# Reading an antibody interface, substitution by substitution

The starting design is an antibody Fv whose heavy chain (HC) and light chain (LC) lie across a largely helical surface. Its target is a Lactobacillaceae protein annotated as a vesicular acetylcholine transporter, possibly just one domain of it. All structures and binding effects here are computed predictions, and none has been measured.

Target: MSESYNKKDILDILSKLYNNLPPQNYANLRDNVLQSADKITKGSNPLPIVNLLINELTDIIIDNVGHDIPSVIETTNISLKRWIKKHNKGLWISDYGSLYGGNIF

Starting design: VH: QVQLVESGAEVKKPGSSVKVSCKASGGTLLDSIISWVRQAPGQGPEWMGGIDPFEDITKYAPKFQGRVTITADDFAGTVYMELSSLRSEDTAMYYCAKDFARGGSAVVPVWGKGTTVTVSS VL: QSVLTQPPSVSAAPGQKVTISCSGSSSNIGGALVSWYQQLPGTAPKLLIYDNNKRPSGIPDRFSGSKSGTSATLGITGLQTGDEADYYCGTYDRSTSEPQVFGGGTKLTVL

This is the structural model for those sequences.
Amino acid sequence: MSESYNKKDILDILSKLYNNLPPQNYANLRDNVLQSADKITKGSNPLPIVNLLINELTDIIIDNVGHDIPSVIETTNISLKRWIKKHNKGLWISDYGSLYGGNIF
Amino acid sequence: QVQLVESGAEVKKPGSSVKVSCKASGGTLLDSIISWVRQAPGQGPEWMGGIDPFEDITKYAPKFQGRVTITADDFAGTVYMELSSLRSEDTAMYYCAKDFARGGSAVVPVWGKGTTVTVSS
Amino acid sequence: QSVLTQPPSVSAAPGQKVTISCSGSSSNIGGALVSWYQQLPGTAPKLLIYDNNKRPSGIPDRFSGSKSGTSATLGITGLQTGDEADYYCGTYDRSTSEPQVFGGGTKLTVL
Repeated sequence: MSESYNKKDILDILSKLYNNLPPQNYANLRDNVLQSADKITKGSNPLPIVNLLINELTDIIIDNVGHDIPSVIETTNISLKRWIKKHNKGLWISDYGSLYGGNIF
Repeated sequence: QVQLVESGAEVKKPGSSVKVSCKASGGTLLDSIISWVRQAPGQGPEWMGGIDPFEDITKYAPKFQGRVTITADDFAGTVYMELSSLRSEDTAMYYCAKDFARGGSAVVPVWGKGTTVTVSS
Repeated sequence: QSVLTQPPSVSAAPGQKVTISCSGSSSNIGGALVSWYQQLPGTAPKLLIYDNNKRPSGIPDRFSGSKSGTSATLGITGLQTGDEADYYCGTYDRSTSEPQVFGGGTKLTVL
């Protein structure tokens, strides 16, 4: 397994999310995306950062059930999960929230 | 926005099997677990099992282990639940649902309209 | 037999307040996040409260949730006749690794 994560892949995903979020209703998410991108660029481990972003996107989806949200929220949720699977292979155990439950109550 | 629709109501004889489908419209099945939950008349919901269609991994409630099979067809955007060895106690409304499991809990924000399975001799 | 225990029914007059309890154990409510669902007659359940006390957009603030120890509580103030429904708690159970266990339900009658 490569120890060097493809920074371009994750930063491209984050850039697409940021650029497609309306700033008025998603200021906190936009700020978190910028901070996440900065940390990854500076060499922080992306896995915990991506996991937190997945949780935040999931919260937005749940909170807005029955209402329209930018489609980029749903598609980025899937893209980040796909990125985790690609870069955390062998540590992934799917038992209903093991990705989230291994570090979170 | 996203809606889940189960296949049509069924009447079955004891000892037979039923297979119910669940389709999404206006969204995707890939961003959550898809759970099957049943509700007998006058009773609370009962989780039967679920599938992570992104990982194609299933989990079943102990009560239904051995009788229930949940599968997914990612290209068709469909999840199936098959319940075998039917008995009268299996008469219930059956729901598919989007289940956002996280942190040792699950939140079910989207429920299908439900479909009735009636088991009578 | 439900792992989570709810009173079978509660009632109150329009404009009043009720609480609905949900009793569990350290393997579920005590260590996991609680959701509440409203089921109007003839309809599928609807998410009302998630993560113990959060309301999805569009749920009025007269609905509230809380958790203490191994019990959770749904509060409803300013009761309306349209609140007549069955209410269910739900959560994860670590002892059986069941991602969803539900209470048996509480029927709310608004008199």

Numbering runs sequentially along each chain. Antibody residues carry HC or LC, and unprefixed residues are the target's.

HC Phe100 rests against Thr58, Ile61 and Ile62, while HC Arg102 forms a salt bridge with Asp59. HC Phe54 and HC Glu55 meet the helix bearing Lys81 and Lys85. LC Tyr50 and LC Ser57 both hydrogen-bond to Asp63. Each candidate is built from, and compared with, the baseline: the best design so far.

## Candidate 1

Q: What do HC F54Y, HC F100N and LC S57P do together?

A: Predicted binding is far weaker, and no reliable pose emerges. HC Asn100 offers a small polar group where a ring covered Ile61 and Ile62, and LC Pro57 lacks a backbone NH to donate near Asp63. Either could matter, as could the hydroxyl added at HC 54, beside Lys81, Arg82 and Lys85.

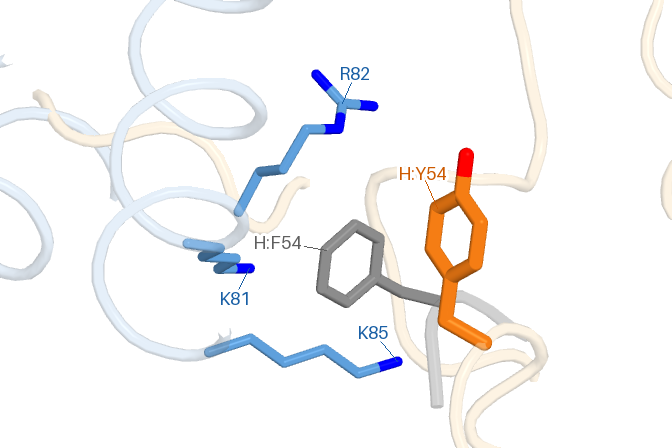
HC F54Y is overlaid on the earlier pose by Lys81, Arg82 and Lys85, with the old side chain gray, the new one orange and target residues blue. In every panel, a dashed line is a polar contact in that particular model; some don't hold up in repeat predictions, and the text doesn't count them.

## Candidate 2

Q: How do HC G50V, HC D52V, HC P109L and LC P56H fare?

A: The candidate ranks worse. HC Leu109 still touches Ile62 and Val65, and LC His56 trades contact with Asp63 for a hydrogen bond to the Ile62 backbone. Neither new valine engages the target steadily. The antibody moves, separating HC Phe100 from Ile61 and breaking HC Asp31's backbone bond with Lys81, which may explain the cost.

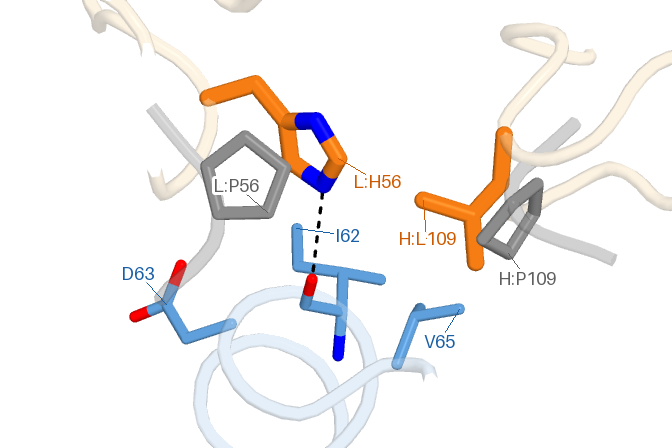
HC P109L and LC P56H are shown with Ile62, Asp63 and Val65.

## Candidate 3

Q: What follows from HC L30G, HC F100H, HC G103N and LC S57F?

A: They are expected to hurt badly, leaving the placement uncertain. HC Gly30 has no side chain to offer Ile78, HC His100 is more polar than the ring it replaces, and LC Phe57 puts bulk at a backbone hydrogen-bonding site. HC Gly103 only grazes the target in the baseline. The individual effects cannot be separated.

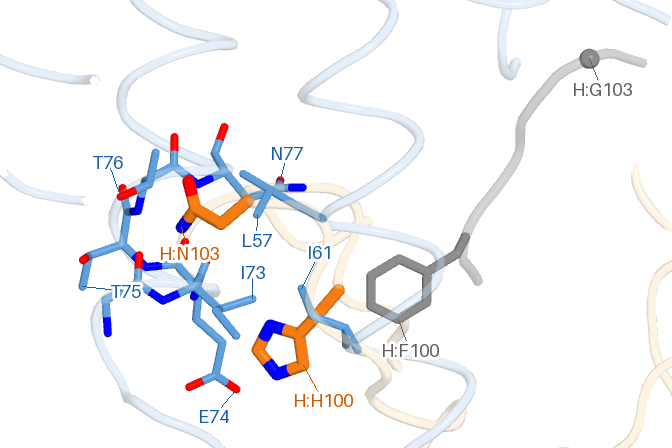
HC F100H and HC G103N are overlaid on the earlier pose, with Leu57, Ile61, Glu74 and Asn77 among the residues drawn.

## Candidate 4

Q: What about HC L30P, HC G103V and LC S57Y?

A: This set is predicted to be severely damaging, and the complex cannot be modelled with confidence. Proline and valine restrict the backbones of two HC loops. LC Tyr57 may also crowd the close approach that lets serine bond with Asp63 and His67.

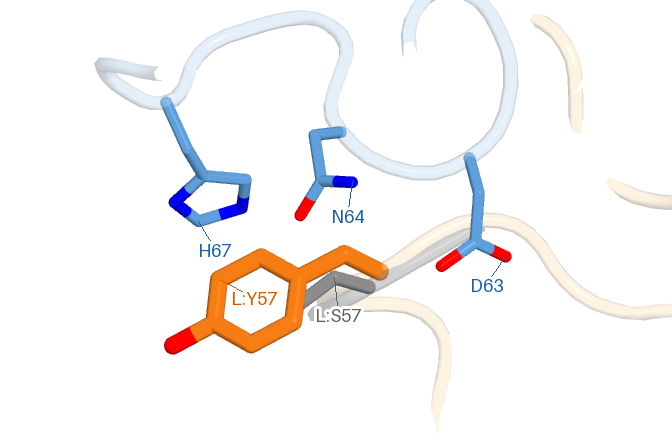
LC S57Y is overlaid on the earlier pose near Asp63, Asn64 and His67.

## Candidate 5

Q: How does HC R102F combine with LC S57L?

A: The pair underperforms heavily in silico, with no dependable pose. HC Phe102 cannot reproduce arginine's salt bridge with Asp59, and LC Leu57 again enlarges a residue lying close to the target backbone. Both polar anchors may be disturbed.

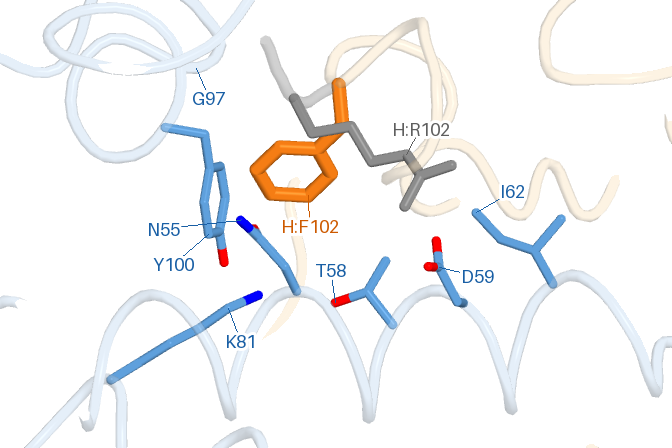
HC R102F is overlaid on the earlier pose near Asn55, Thr58, Asp59 and Ile62.

## Candidate 6

Q: What is the effect of HC S32F, HC I57M, HC R102L and LC Y50F?

A: Predicted binding is weaker. The antibody repositions, with HC Leu102 against Ile54, Lys81 and Ile93, HC Met57 against Gly90 and Trp92, and HC Phe32 making no lasting contact. HC Arg102's bridge to Asp59 and LC Tyr50's hydrogen bond to Asp63 are gone. New salt bridges to Lys85 and Asp95 apparently fail to compensate.

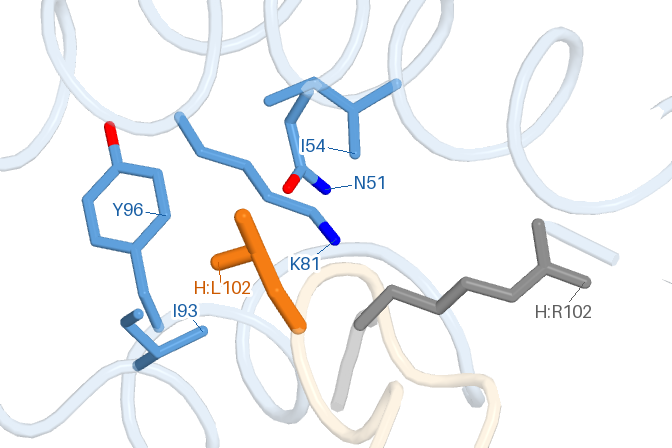
HC R102L is shown with Ile54, Lys81 and Ile93, the old binder overlaid on the new pose.

## Candidate 7

Q: Where do HC I57R and LC D51Q leave the design?

A: It ranks far worse, without a trustworthy pose. LC Gln51 removes a negative charge near Asp59, which should ease repulsion. HC Arg57 brings a long, charged side chain where isoleucine brushes Trp92. The old contacts do not explain so large a drop.

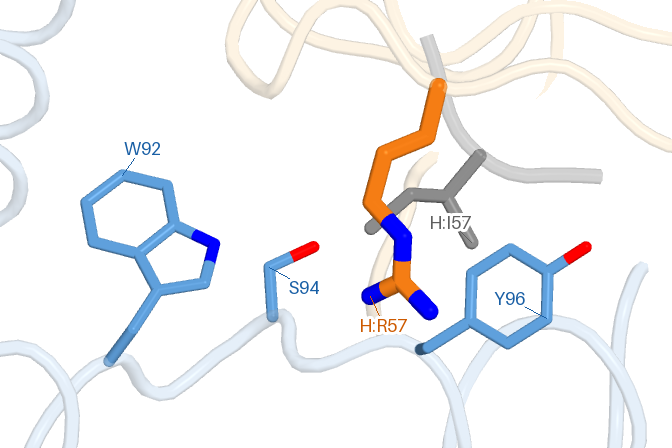
HC I57R is shown with Trp92, Ser94 and Tyr96.

## Candidate 8

Q: How do HC G50F, HC F100Y, LC Y50L and LC S57A perform?

A: Together they are expected to hurt. In an altered pose, HC Tyr100 keeps Thr58, Ile61 and Ile62, and HC Phe50 reaches Tyr96. LC Leu50 loses Asp63, while LC Ala57 keeps the backbone bond to Asp63 but not the one to His67. The thinner LC hydrogen-bond network is a plausible cause.

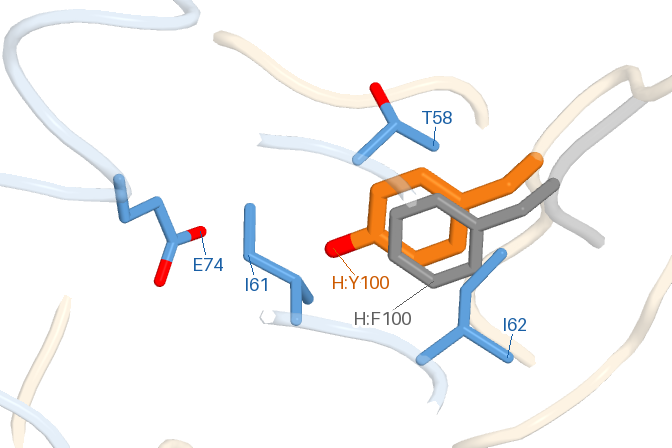
HC F100Y is shown with Thr58, Ile61, Ile62 and Glu74.

## Candidate 9

Q: What happens with HC F54L and HC F100Y?

A: Predicted binding is stronger, and this becomes the baseline. HC Tyr100 preserves the ring's contacts with Thr58, Ile61 and Ile62. HC Leu54 leaves Lys81, Arg82 and Lys85 for Ile78, a natural partner for an aliphatic side chain. HC Gln1 also gains hydrogen bonds with Gly66 and Asp68. Neither substitution can be credited alone.

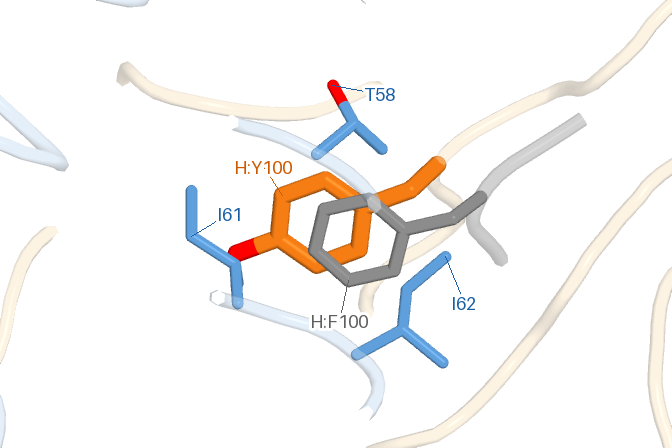
HC F100Y is shown against Thr58, Ile61 and Ile62.

## Candidate 10

Q: What comes of HC D31K, HC G103T and HC V110W?

A: The candidate ranks far worse. HC Lys31 removes a like-charge pairing with Glu74 but forms no salt bridge and loses the backbone bond with Lys81. HC Thr103 bonds to Asn55, and HC Trp110 stays on Val65. The antibody shifts and HC Leu54 leaves Ile78, so local gains may come at the expense of overall fit.

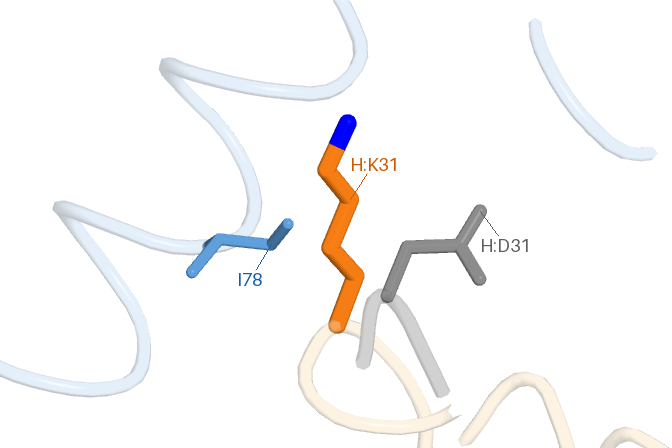
HC D31K is shown beside Ile78, the old binder overlaid on the new pose.

## Candidate 11

Q: What do HC I33T, HC G50F and HC D99L bring?

A: They are predicted to be advantageous and are carried forward. None of the new residues touches the target steadily, and the contacts of HC Ile33 and HC Asp99 with Tyr96 disappear. As the antibody resettles, HC Leu54 gains a backbone hydrogen bond with Lys85 and HC Arg102 meets Asn55. The benefit may be indirect, through loop shape.

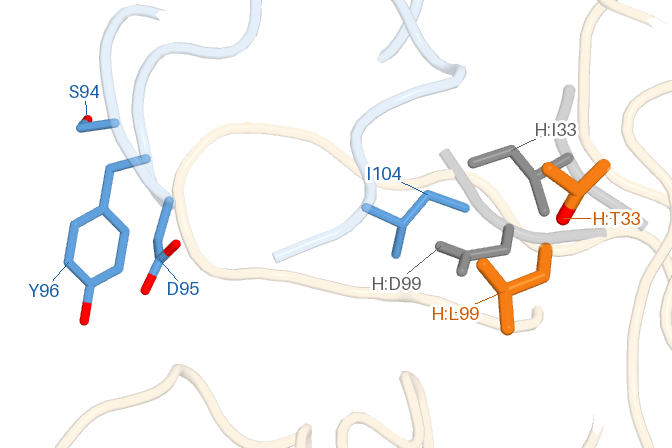
HC I33T and HC D99L are shown with Ser94, Asp95, Tyr96 and Ile104.

## Candidate 12

Q: How does the baseline respond to HC T33A, HC I57T, HC G103H and LC Y92L?

A: Predicted binding becomes much weaker. HC Ala33 gains a backbone bond with Tyr96, but HC His103 only skims Asn55, HC Thr57 stays clear of the target, and LC Leu92 gives up Phe105. The changed pose also pulls HC Gln1 from Gly66 and Asp68, and HC Leu30 from Ile78. These scattered losses probably outweigh the gains.

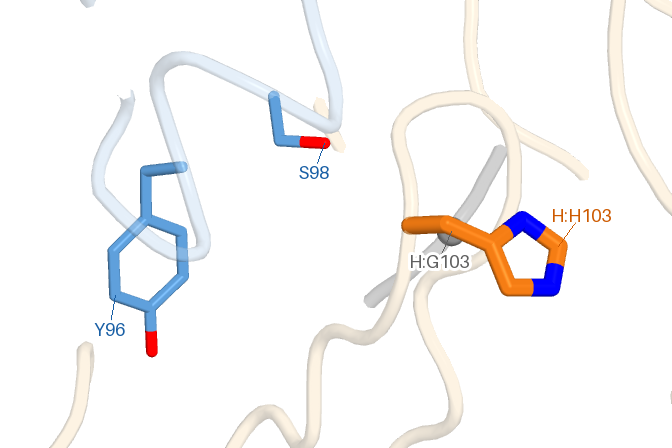
HC G103H is shown with Tyr96 and Ser98.

## Candidate 13

Q: What results from HC Y100R, LC Y92F and LC R94K?

A: The trio is expected to hurt greatly, and no convincing pose is found. HC Arg100 is the likeliest cause, since it brings a charge to the mostly nonpolar patch of Thr58, Ile61 and Ile62. The LC substitutions are conservative: LC Tyr92, next to Phe105, loses its hydroxyl, and LC Arg94 has no steady contact to lose.

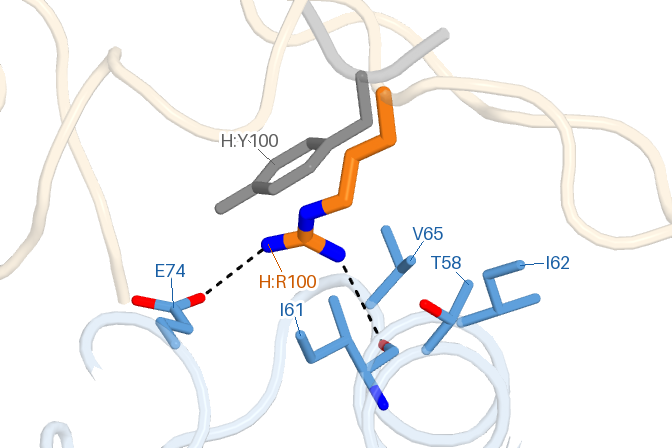
HC Y100R is shown with Thr58, Ile61, Ile62, Val65 and Glu74.

## Candidate 14

Q: How do HC T28N, HC S105Q, LC Y50S and LC Y92F compare with the baseline?

A: They underperform by a wide margin in silico. LC Ser50 is too short to replace tyrosine against Ile62 and Asp63, a likely source of the loss. In the displaced complex, LC Phe92 moves from Phe105 to Leu99 and Tyr100, while HC Asn28 and HC Gln105 make little or no contact. HC Asp31 gains a salt bridge with Arg82, but HC Gln1 and HC Leu30 lose contacts.

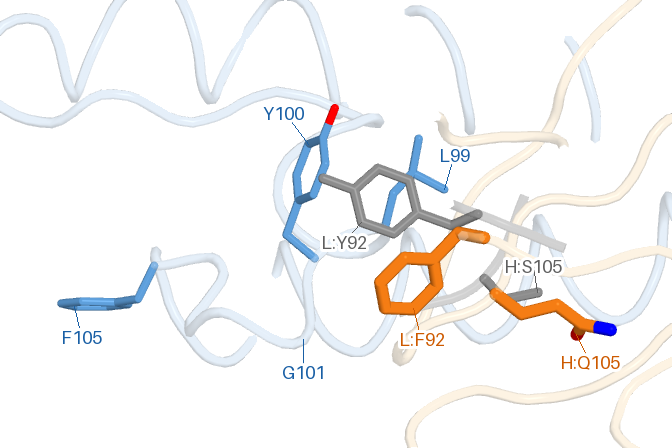
LC Y92F and HC S105Q are shown with Leu99, Tyr100, Gly101 and Phe105.

## Candidate 15

Q: What do HC T33I, HC F50G, HC E55F and HC G103R change?

A: The candidate outperforms the baseline in silico and replaces it. HC Phe55 spreads across Lys81, Lys85, Trp92 and Tyr96, where glutamate touches only Lys85. A ring suits both the aromatics and the lysines' hydrocarbon stems. HC Arg103 adds a salt bridge to Asp59. The other two substitutions restore starting residues, with HC Ile33 now meeting Phe105 and HC Gly50 just grazing it. Any of these may contribute.

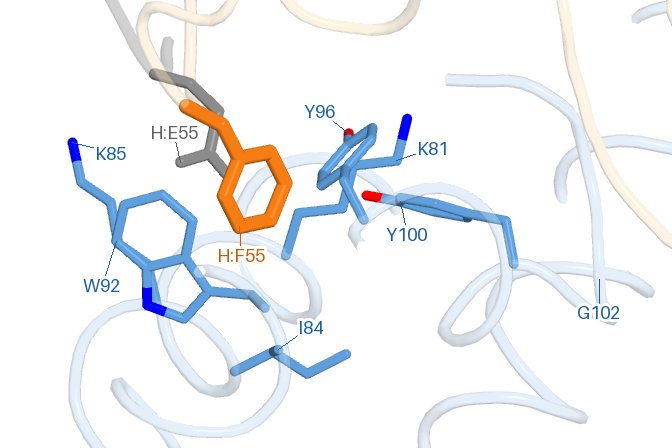
HC E55F is shown with Lys81, Ile84, Lys85, Trp92 and Tyr96.

## Candidate 16

Q: What is the result of HC A101M with LC E98R?

A: The pair is predicted to be tolerated, ranking about level, so the baseline stays. HC Met101 reaches Tyr96 and Phe105, where alanine only brushes Tyr100. LC 98 makes no steady contact with either charge. The added nonpolar contact brings no evident net gain.

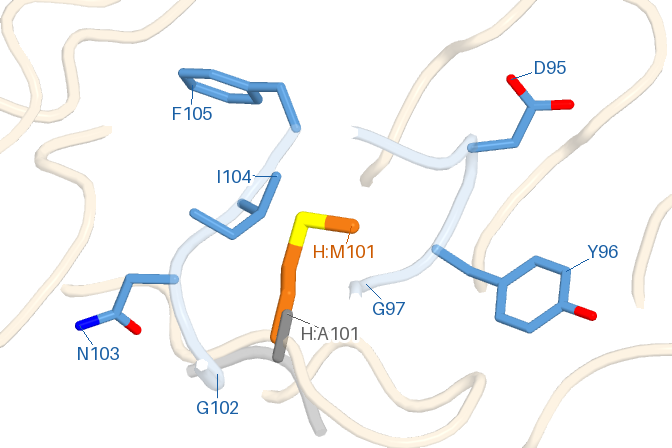
HC A101M is shown with Asp95, Tyr96, Ile104 and Phe105.

## Candidate 17

Q: What difference do HC L30P and LC Y92F make?

A: Predicted binding is essentially unchanged, and the baseline is kept. HC Pro30 has only a light hold on Ile78, and LC Phe92 leaves Ile104 to graze Gly97. Both original contacts therefore seem dispensable here, suggesting that other substitutions drive the drops in candidates 4, 13 and 14.

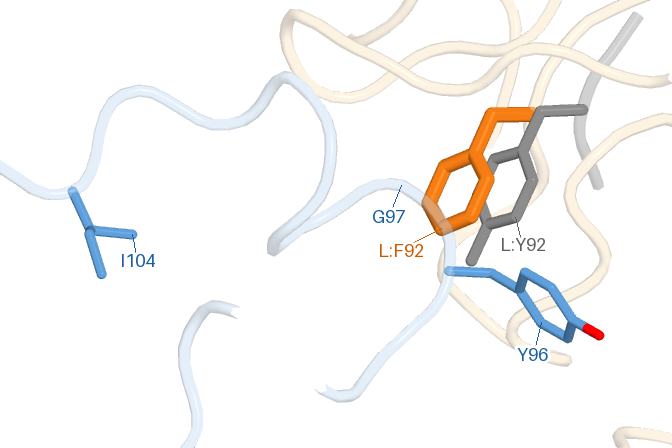
LC Y92F is shown with Tyr96, Gly97 and Ile104.

## The final design

Candidate 15 is the best overall. It ranks far better than the start and has a confidently predicted interface. Its net substitutions, all in the HC, are F54L, E55F, D99L, F100Y and G103R.

Final design: VH: QVQLVESGAEVKKPGSSVKVSCKASGGTLLDSIISWVRQAPGQGPEWMGGIDPLFDITKYAPKFQGRVTITADDFAGTVYMELSSLRSEDTAMYYCAKLYARRGSAVVPVWGKGTTVTVSS VL: QSVLTQPPSVSAAPGQKVTISCSGSSSNIGGALVSWYQQLPGTAPKLLIYDNNKRPSGIPDRFSGSKSGTSATLGITGLQTGDEADYYCGTYDRSTSEPQVFGGGTKLTVL

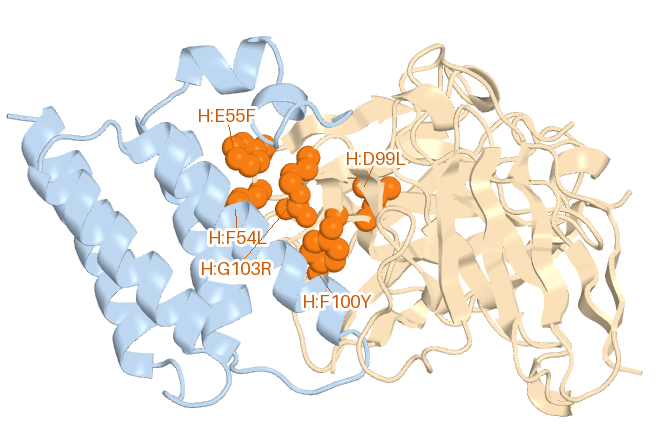
The whole final complex has the target in pale blue, the binder in pale orange, and side chains that differ from the start as orange spheres.

## What this target wants

Because substitutions come in groups, these preferences are inferences. The predictions favor phenylalanine or tyrosine at HC 100, covering Thr58, Ile61 and Ile62, with nonpolar HC Val107 and HC Pro109 on Ile62 and Val65. They favor arginines at HC 102 and HC 103 facing Asp59. At Asp63 they favor LC Tyr50, with both ring and hydroxyl, and a small LC Ser57 that also bonds with His67.

Across the interface, the preferred design sets HC Leu54 against Lys81 and Arg82, aromatic HC Phe55 among the lysines, Trp92 and Tyr96, and HC Ile33 and HC Ile57 against Phe105.

The predictions argue against asparagine, histidine or arginine at HC 100, bulk or proline at LC 57, nonpolar replacements for HC Arg102, and replacing LC Tyr50. They also give little reason to pursue a new contact that unseats the existing ones.